User: The target is a thioesterase from an Acidobacteriota bacterium: MGVVYHTNFLVYFEIGRTDYFRQFGWTYRQMESDDVFMPVIECHCHYYVPARYDDELDVVTRLEMTSRLKLKFSYEVFRKGDEKLIAEGYTIHVSINSTGKPCKIPAVYLEALKQGTSE

The starting nanobody, numbered sequentially along its chain, is: EVQLLESGGGEVQPGGSLRLSCAASGFTFSNYIMSWYRQAPGKQREWVSTIHMDGGTNYAESVKGRFTISRDNAKNTLYLQMSSLRAEDTAVYYCAKSLLDPSGVLRTKGNVLYWGQGTLVTVKP

The predicted pose of the binder on its target:
Amino acid sequence: MGVVYHTNFLVYFEIGRTDYFRQFGWTYRQMESDDVFMPVIECHCHYYVPARYDDELDVVTRLEMTSRLKLKFSYEVFRKGDEKLIAEGYTIHVSINSTGKPCKIPAVYLEALKQGTSE
Amino acid sequence: EVQLLESGGGEVQPGGSLRLSCAASGFTFSNYIMSWYRQAPGKQREWVSTIHMDGGTNYAESVKGRFTISRDNAKNTLYLQMSSLRAEDTAVYYCAKSLLDPSGVLRTKGNVLYWGQGTLVTVKP
Repeated sequence: MGVVYHTNFLVYFEIGRTDYFRQFGWTYRQMESDDVFMPVIECHCHYYVPARYDDELDVVTRLEMTSRLKLKFSYEVFRKGDEKLIAEGYTIHVSINSTGKPCKIPAVYLEALKQGTSE
Repeated sequence: EVQLLESGGGEVQPGGSLRLSCAASGFTFSNYIMSWYRQAPGKQREWVSTIHMDGGTNYAESVKGRFTISRDNAKNTLYLQMSSLRAEDTAVYYCAKSLLDPSGVLRTKGNVLYWGQGTLVTVKP
């Protein structure tokens, strides 16, 4: 079985946004220690071409939308060798605190993310 | 080719100060988020501080108030001013370049950041 399961692309999306946060010096562990949790409330994946287990894949991640409570990331997954678009999609996240209640994204995170998107 | 060359490491007494520099080339330095990381013996590499293109800064809790990150875009140089150094600050310090482009798009190819070669800081017991 040499093809990637469709659910594995959600893992690639997670890798992409984890890497996105790391550009700002953040990890999920550090954010959680600041009482900031960003669970996924919606995800979408569209599959164009099957990927093989040993294909090298690039994830292109863009922050599409920010608000006081929500983030939307979009993703494109490419095969490295031929730059073929394998899959694309998005995730929508809501900010919650450790008690599970919606809370505003702390200003320090939101301002940094807005600067990184320049639009 | 992206190059990041750290310098300024050395031995220092507890409570002392050091200033680290990172000379950058091969990219438009002013367009990228820059960071310092460190790796103590036997530990995983950990984030220390980040500075944005507009000068906004973030610090790990363990270094707040003691370390200052800065950049000189005219000289393509990143700095870390370290003061009140403690034995726990002993580590190899790495300069890191973000992969996030100026338009807010991140493409990752197994590397999360672009790394320098590191400079050793030793705080004597």

Model: Every structure and binding outcome here is a computed prediction, not a measurement.

User: Consider T108F. Does it raise, lower or preserve binding?

Model: It lowers predicted binding sharply. The binder's Thr108, in CDR3, hydrogen-bonds to and rests against target Asp19, while its backbone pairs with target Val59. With phenylalanine, no reliable binding arrangement emerges. The ring lacks a hydroxyl and may also be too bulky.

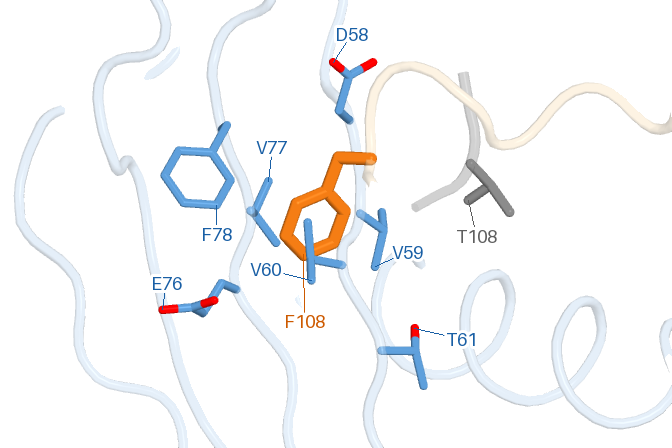
T108F is overlaid on the earlier pose near target Asp58, Val59 and Phe78, with the old side chain gray, the new one orange and target residues blue. In every panel, a dashed line is a polar contact in that particular model; the discussion ignores those that don't recur across predictions.

User: How does T108A affect recognition of the target?

Model: Predicted recognition suffers badly. Alanine is small, yet the binder again has no dependable placement. Both replacements remove the hydroxyl, which suggests that the hydrogen bond to target Asp19 matters.

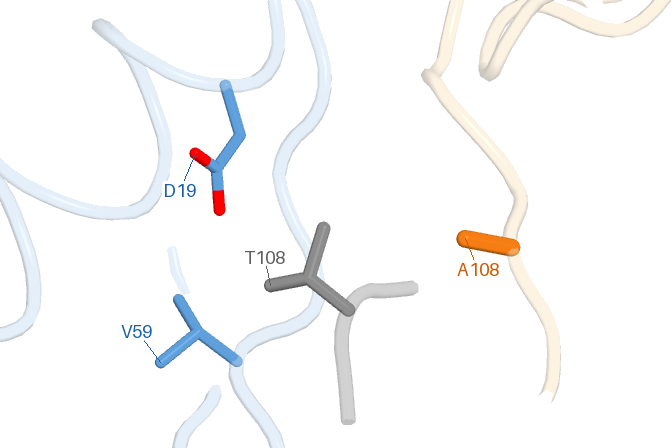
T108A is overlaid on the earlier pose beside target Asp19 and Val59.

User: Rank D101Y against the incumbent, the best design so far. Which binds more strongly?

Model: The incumbent, by a wide predicted margin. The binder's Asp101, in CDR3, has no steady target partner, so contacts do not explain why the variant cannot be placed reliably.

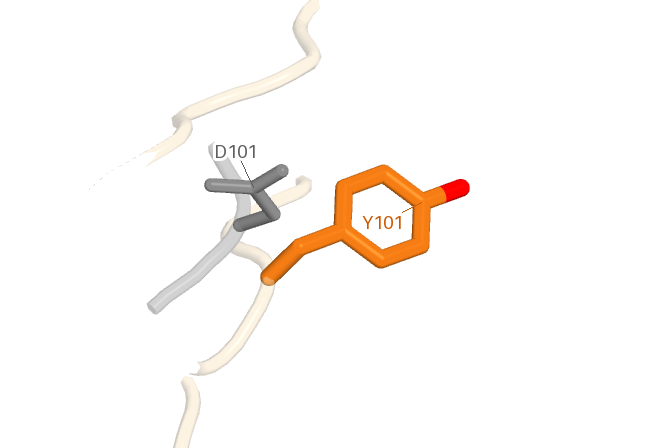
D101Y is overlaid on the earlier pose, with no target residue close enough to draw.

User: After S98Y, does the nanobody bind more or less avidly?

Model: Far less avidly, the prediction says. The binder's Ser98, in CDR3, hydrogen-bonds to target Gln23. Tyrosine carries its hydroxyl at the end of a large ring, probably out of position for that bond, and the modelled complex becomes uncertain.

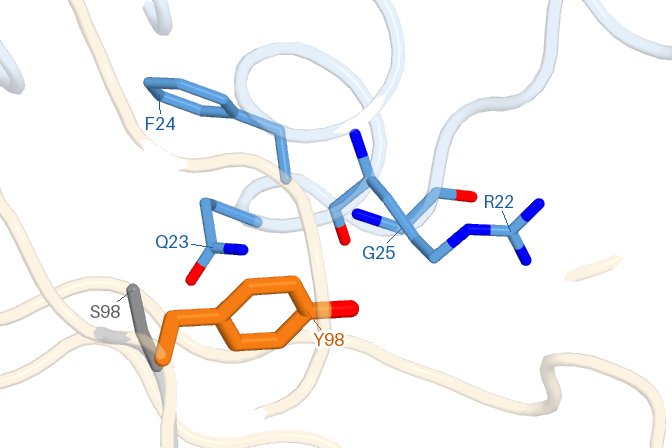
S98Y is overlaid on the earlier pose near target Arg22, Gln23 and Phe24.

User: Consider L106R. Does it raise, lower or preserve binding?

Model: It greatly lowers predicted binding. The binder's Leu106, in CDR3, nestles against target Asp19, Tyr20 and Gln23 and pairs its backbone with target Thr61. The arginine variant has no trustworthy fit, perhaps because a long, charged chain cannot replace compact nonpolar packing on this helix.

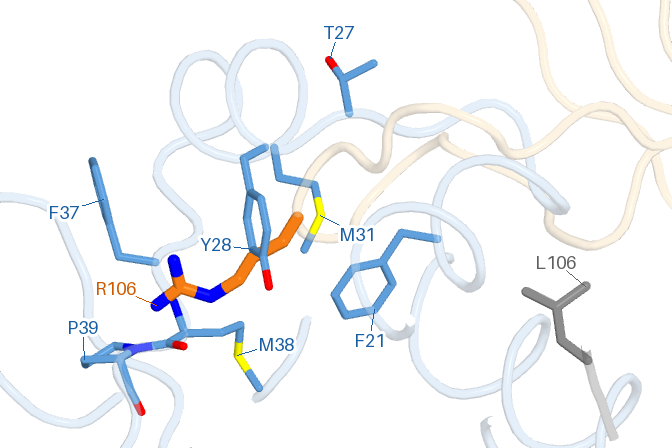
L106R is overlaid on the earlier pose with target Phe21, Tyr28 and Met31.

User: What does L100F do to recognition?

Model: Recognition is predicted to suffer heavily. The binder's Leu100, in CDR3, lies against target Tyr20 and Phe24. Phenylalanine is also hydrophobic, but leaves the binding geometry unresolved. Its rigid ring may not fit where leucine does.

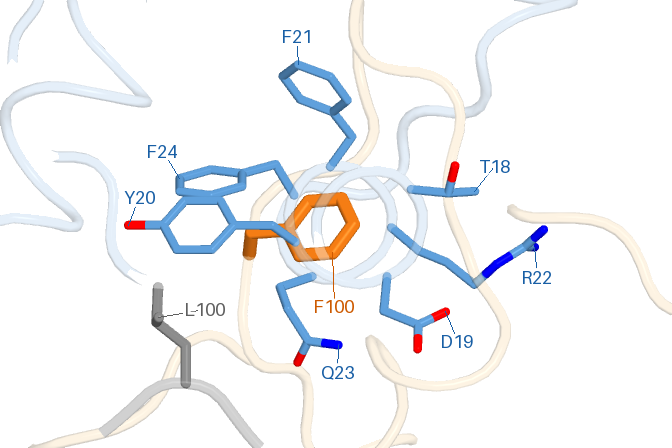
L100F is overlaid on the earlier pose near target Tyr20, Gln23 and Phe24.

User: Rank S98T against the incumbent. Which is stronger?

Model: The incumbent is predicted to be far stronger. Threonine keeps a hydroxyl that could bond to target Gln23, yet no convincing complex results. Even one added methyl may crowd this site or turn the hydroxyl away.

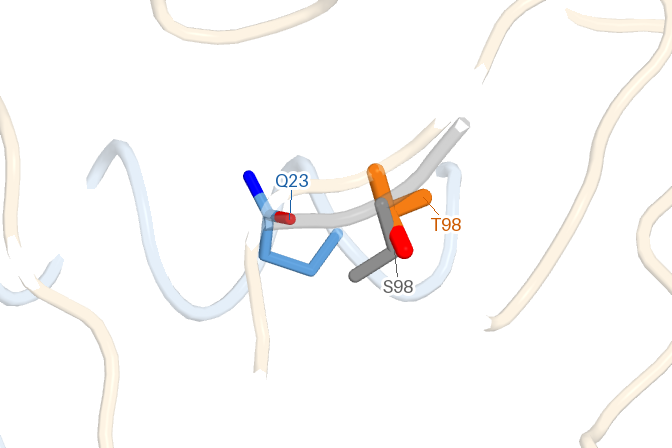
S98T is shown beside target Gln23.

User: After D101Q, is binding more or less avid?

Model: Much less avid in the model, with no settled placement. Again, there is no lost target contact to explain it. Glutamine and tyrosine both remove a short, acidic side chain, which may help shape the binder's loop.

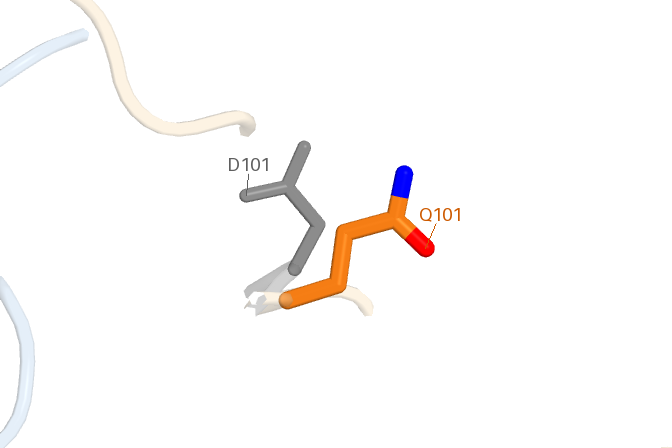
D101Q is overlaid on the earlier pose, with no target residue within drawing range.

User: Consider S98Q. Does binding rise, fall or hold?

Model: Predicted binding falls steeply. Glutamine can form hydrogen bonds, but no credible arrangement shows it taking over serine's bond to target Gln23. Tyrosine, threonine and glutamine are all larger than serine, so space is the likely constraint.

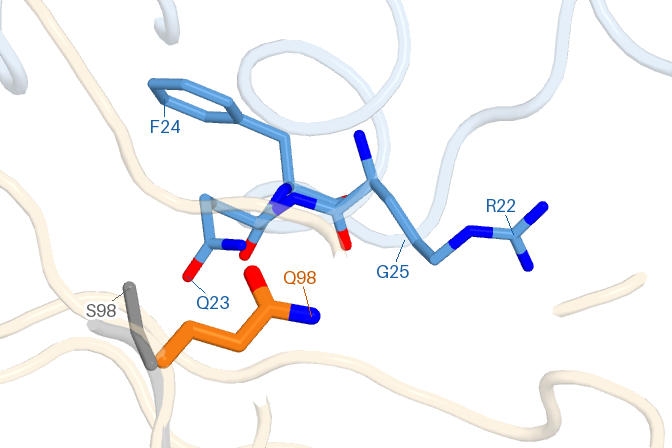
S98Q is overlaid on the earlier pose near target Gln23, Phe24 and Gly25.

User: I wonder how L106W affects recognition.

Model: Modelled recognition suffers severely, and the binder's position becomes unclear. Tryptophan probably overfills the space leucine occupies beside target Asp19, Tyr20 and Gln23. Excess size would account for the arginine result too.

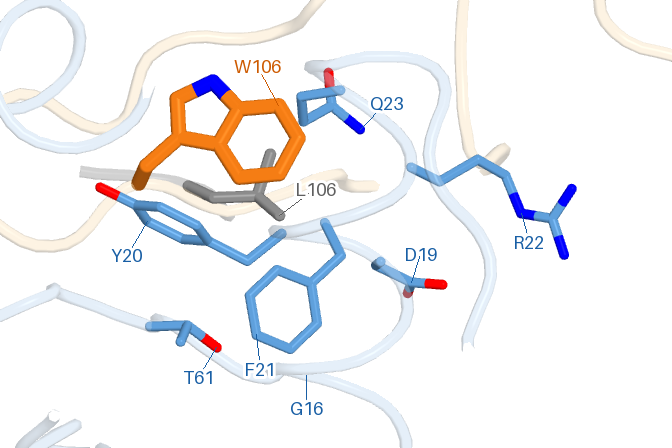
L106W is overlaid on the earlier pose among target Asp19, Tyr20, Gln23 and Thr61.

User: Rank K109R against the incumbent. Which binds more strongly?

Model: The variant is predicted to be stronger and becomes the incumbent. The binder's Lys109, in CDR3, only leans on target Asp58, whereas arginine forms a salt bridge with it. The broad guanidinium group probably reaches the carboxylate more easily. Elsewhere, binder Leu113 loses its packing against target Gln23.

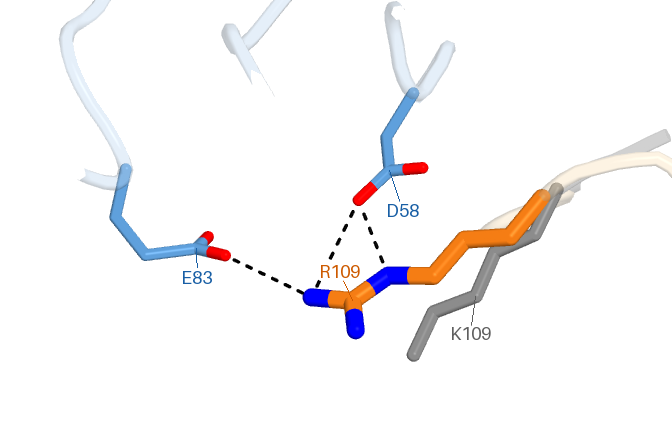
K109R is shown with target Asp58 and Glu83.

User: After L100F on this new incumbent, is binding more or less avid?

Model: Far less avid, by prediction. The binder's Leu100 now touches target Tyr20, Gln23 and Phe24, and phenylalanine again yields no well-defined complex. The added salt bridge does not seem to offset a poor fit here.

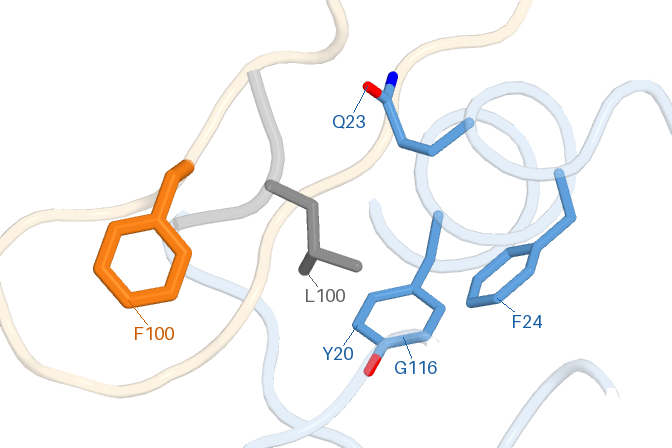
L100F is overlaid on the earlier pose near target Tyr20, Gln23, Phe24 and Gly116.

User: Consider R107K. Does it raise, lower or preserve binding?

Model: It lowers predicted binding. The binder's Arg107, in CDR3, forms salt bridges with target Asp58 and Glu83 and rests on target Val60. Lysine touches Asp58 and Val60 but makes neither bridge. Positive charge alone seems insufficient to span the two acids without arginine's reach and forked tip.

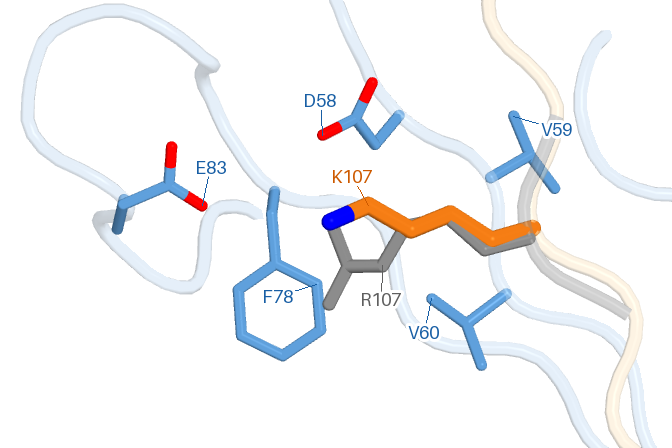
R107K is shown with target Asp58, Val60 and Glu83.

User: What effect does H52L have on recognition?

Model: Predicted recognition improves greatly, and this variant becomes the incumbent. At this CDR2 position, histidine and leucine both contact target Phe24, Ala112 and Gln115. The new contacts come from neighbours: binder Met53 and Asp54 gain backbone hydrogen bonds to target Gln115, and Met53 also packs against it. Leucine may suit this largely nonpolar patch better, letting the loop settle closer.

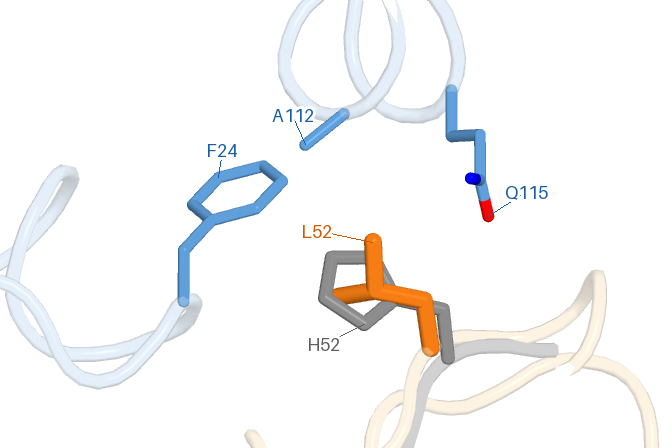
H52L is shown with target Phe24, Ala112 and Gln115.

User: Rank I33S against the incumbent. Which is stronger?

Model: The incumbent, by a large computed margin. The binder's Ile33, in CDR1, sits against target Gln23 and Phe24. Serine only grazes Gln23 and loses Phe24, so it seems too short and polar to cover that ring.

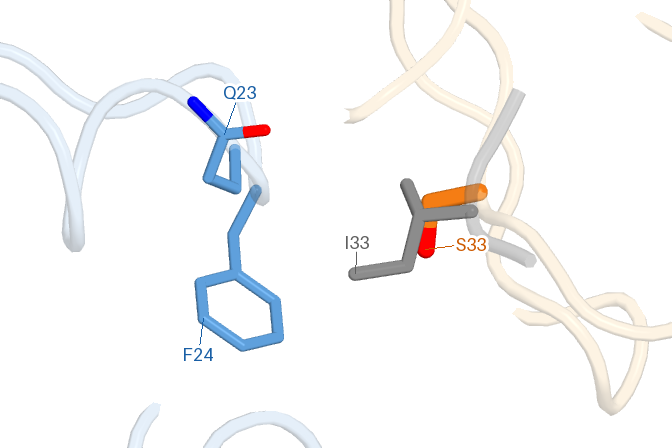
I33S is shown with target Gln23 and Phe24.

User: After L100K, does the nanobody bind more or less avidly?

Model: It is expected to bind far less avidly. Leucine's contacts with target Tyr20, Gln23 and Phe24 give way to an uncertain complex. Burying lysine's charge there is probably costly. Together with phenylalanine, this suggests the site needs both leucine's shape and its nonpolar character.

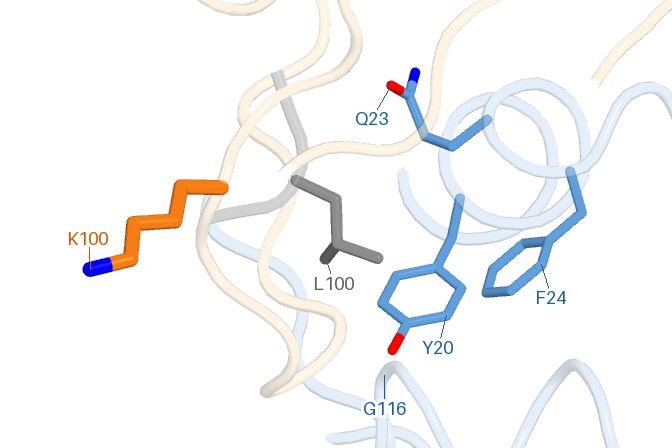
L100K is overlaid on the earlier pose near target Tyr20, Gln23 and Phe24.

User: Consider L113F. Does binding rise, fall or hold?

Model: Predicted binding rises, and the substitution joins the incumbent. The binder's Leu113, in CDR3, only brushes target Gln23, while phenylalanine lies against both Arg22 and Gln23 of the target. That wider contact apparently outweighs two changes elsewhere: binder Arg109 comes near the like-charged target Lys80, and binder Thr108 stops packing against target Asp19, though their hydrogen bond remains.

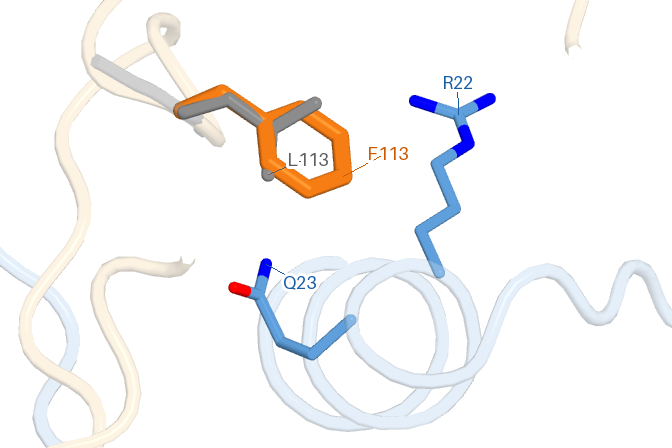
L113F is shown with target Arg22 and Gln23.

User: I wonder what L99Y does to recognition.

Model: Predicted recognition suffers, so the incumbent stays. This CDR3 position bonds to target Gln23 through its backbone with either side chain. Further along, binder Arg109 gains a salt bridge to target Glu83, but binder Arg107 loses its bridge and packing with target Asp58, and binder Thr108 loses its hydrogen bond to target Asp19. Tyrosine may shift the loop, costing more than it adds.

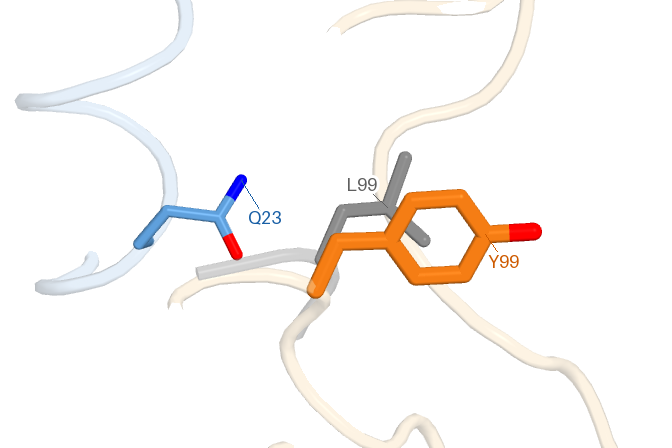
L99Y is shown beside target Gln23.

User: Which design is best across these steps?

Model: The one carrying H52L+K109R+L113F, which has a confidently modelled interface and is predicted to bind far better than the start: EVQLLESGGGEVQPGGSLRLSCAASGFTFSNYIMSWYRQAPGKQREWVSTILMDGGTNYAESVKGRFTISRDNAKNTLYLQMSSLRAEDTAVYYCAKSLLDPSGVLRTRGNVFYWGQGTLVTVKP

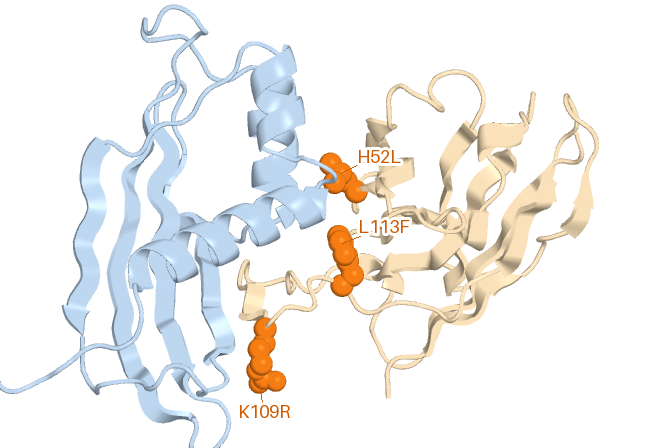
The final complex is shown with the target pale blue, the binder pale orange and the side chains that differ from the start as orange spheres.

User: What does this target want from a binder?

Model: The predictions favor well-fitted hydrophobic side chains around the target helix bearing Tyr20, Gln23 and Phe24. On the binder, that means isoleucine at 33, leucine at 52, 100 and 106, and phenylalanine at 113. With Leu52, the neighbouring CDR2 backbone also engages target Gln115.

They also favor precise polar contacts: binder Ser98 with target Gln23, binder Thr108 with target Asp19, and arginine over lysine at 107 and 109, facing the acidic patch of target Asp58 and Glu83. The backbones of binder Leu106 and Thr108 pair with the target strand at Thr61 and Val59.

The predictions disfavor enlarging binder positions 98 or 106, putting phenylalanine or lysine at 100, shrinking 33 to serine, and removing the hydroxyl at 108. They also favor keeping binder Leu99 and Asp101, whose side chains may support the loop without gripping the target themselves.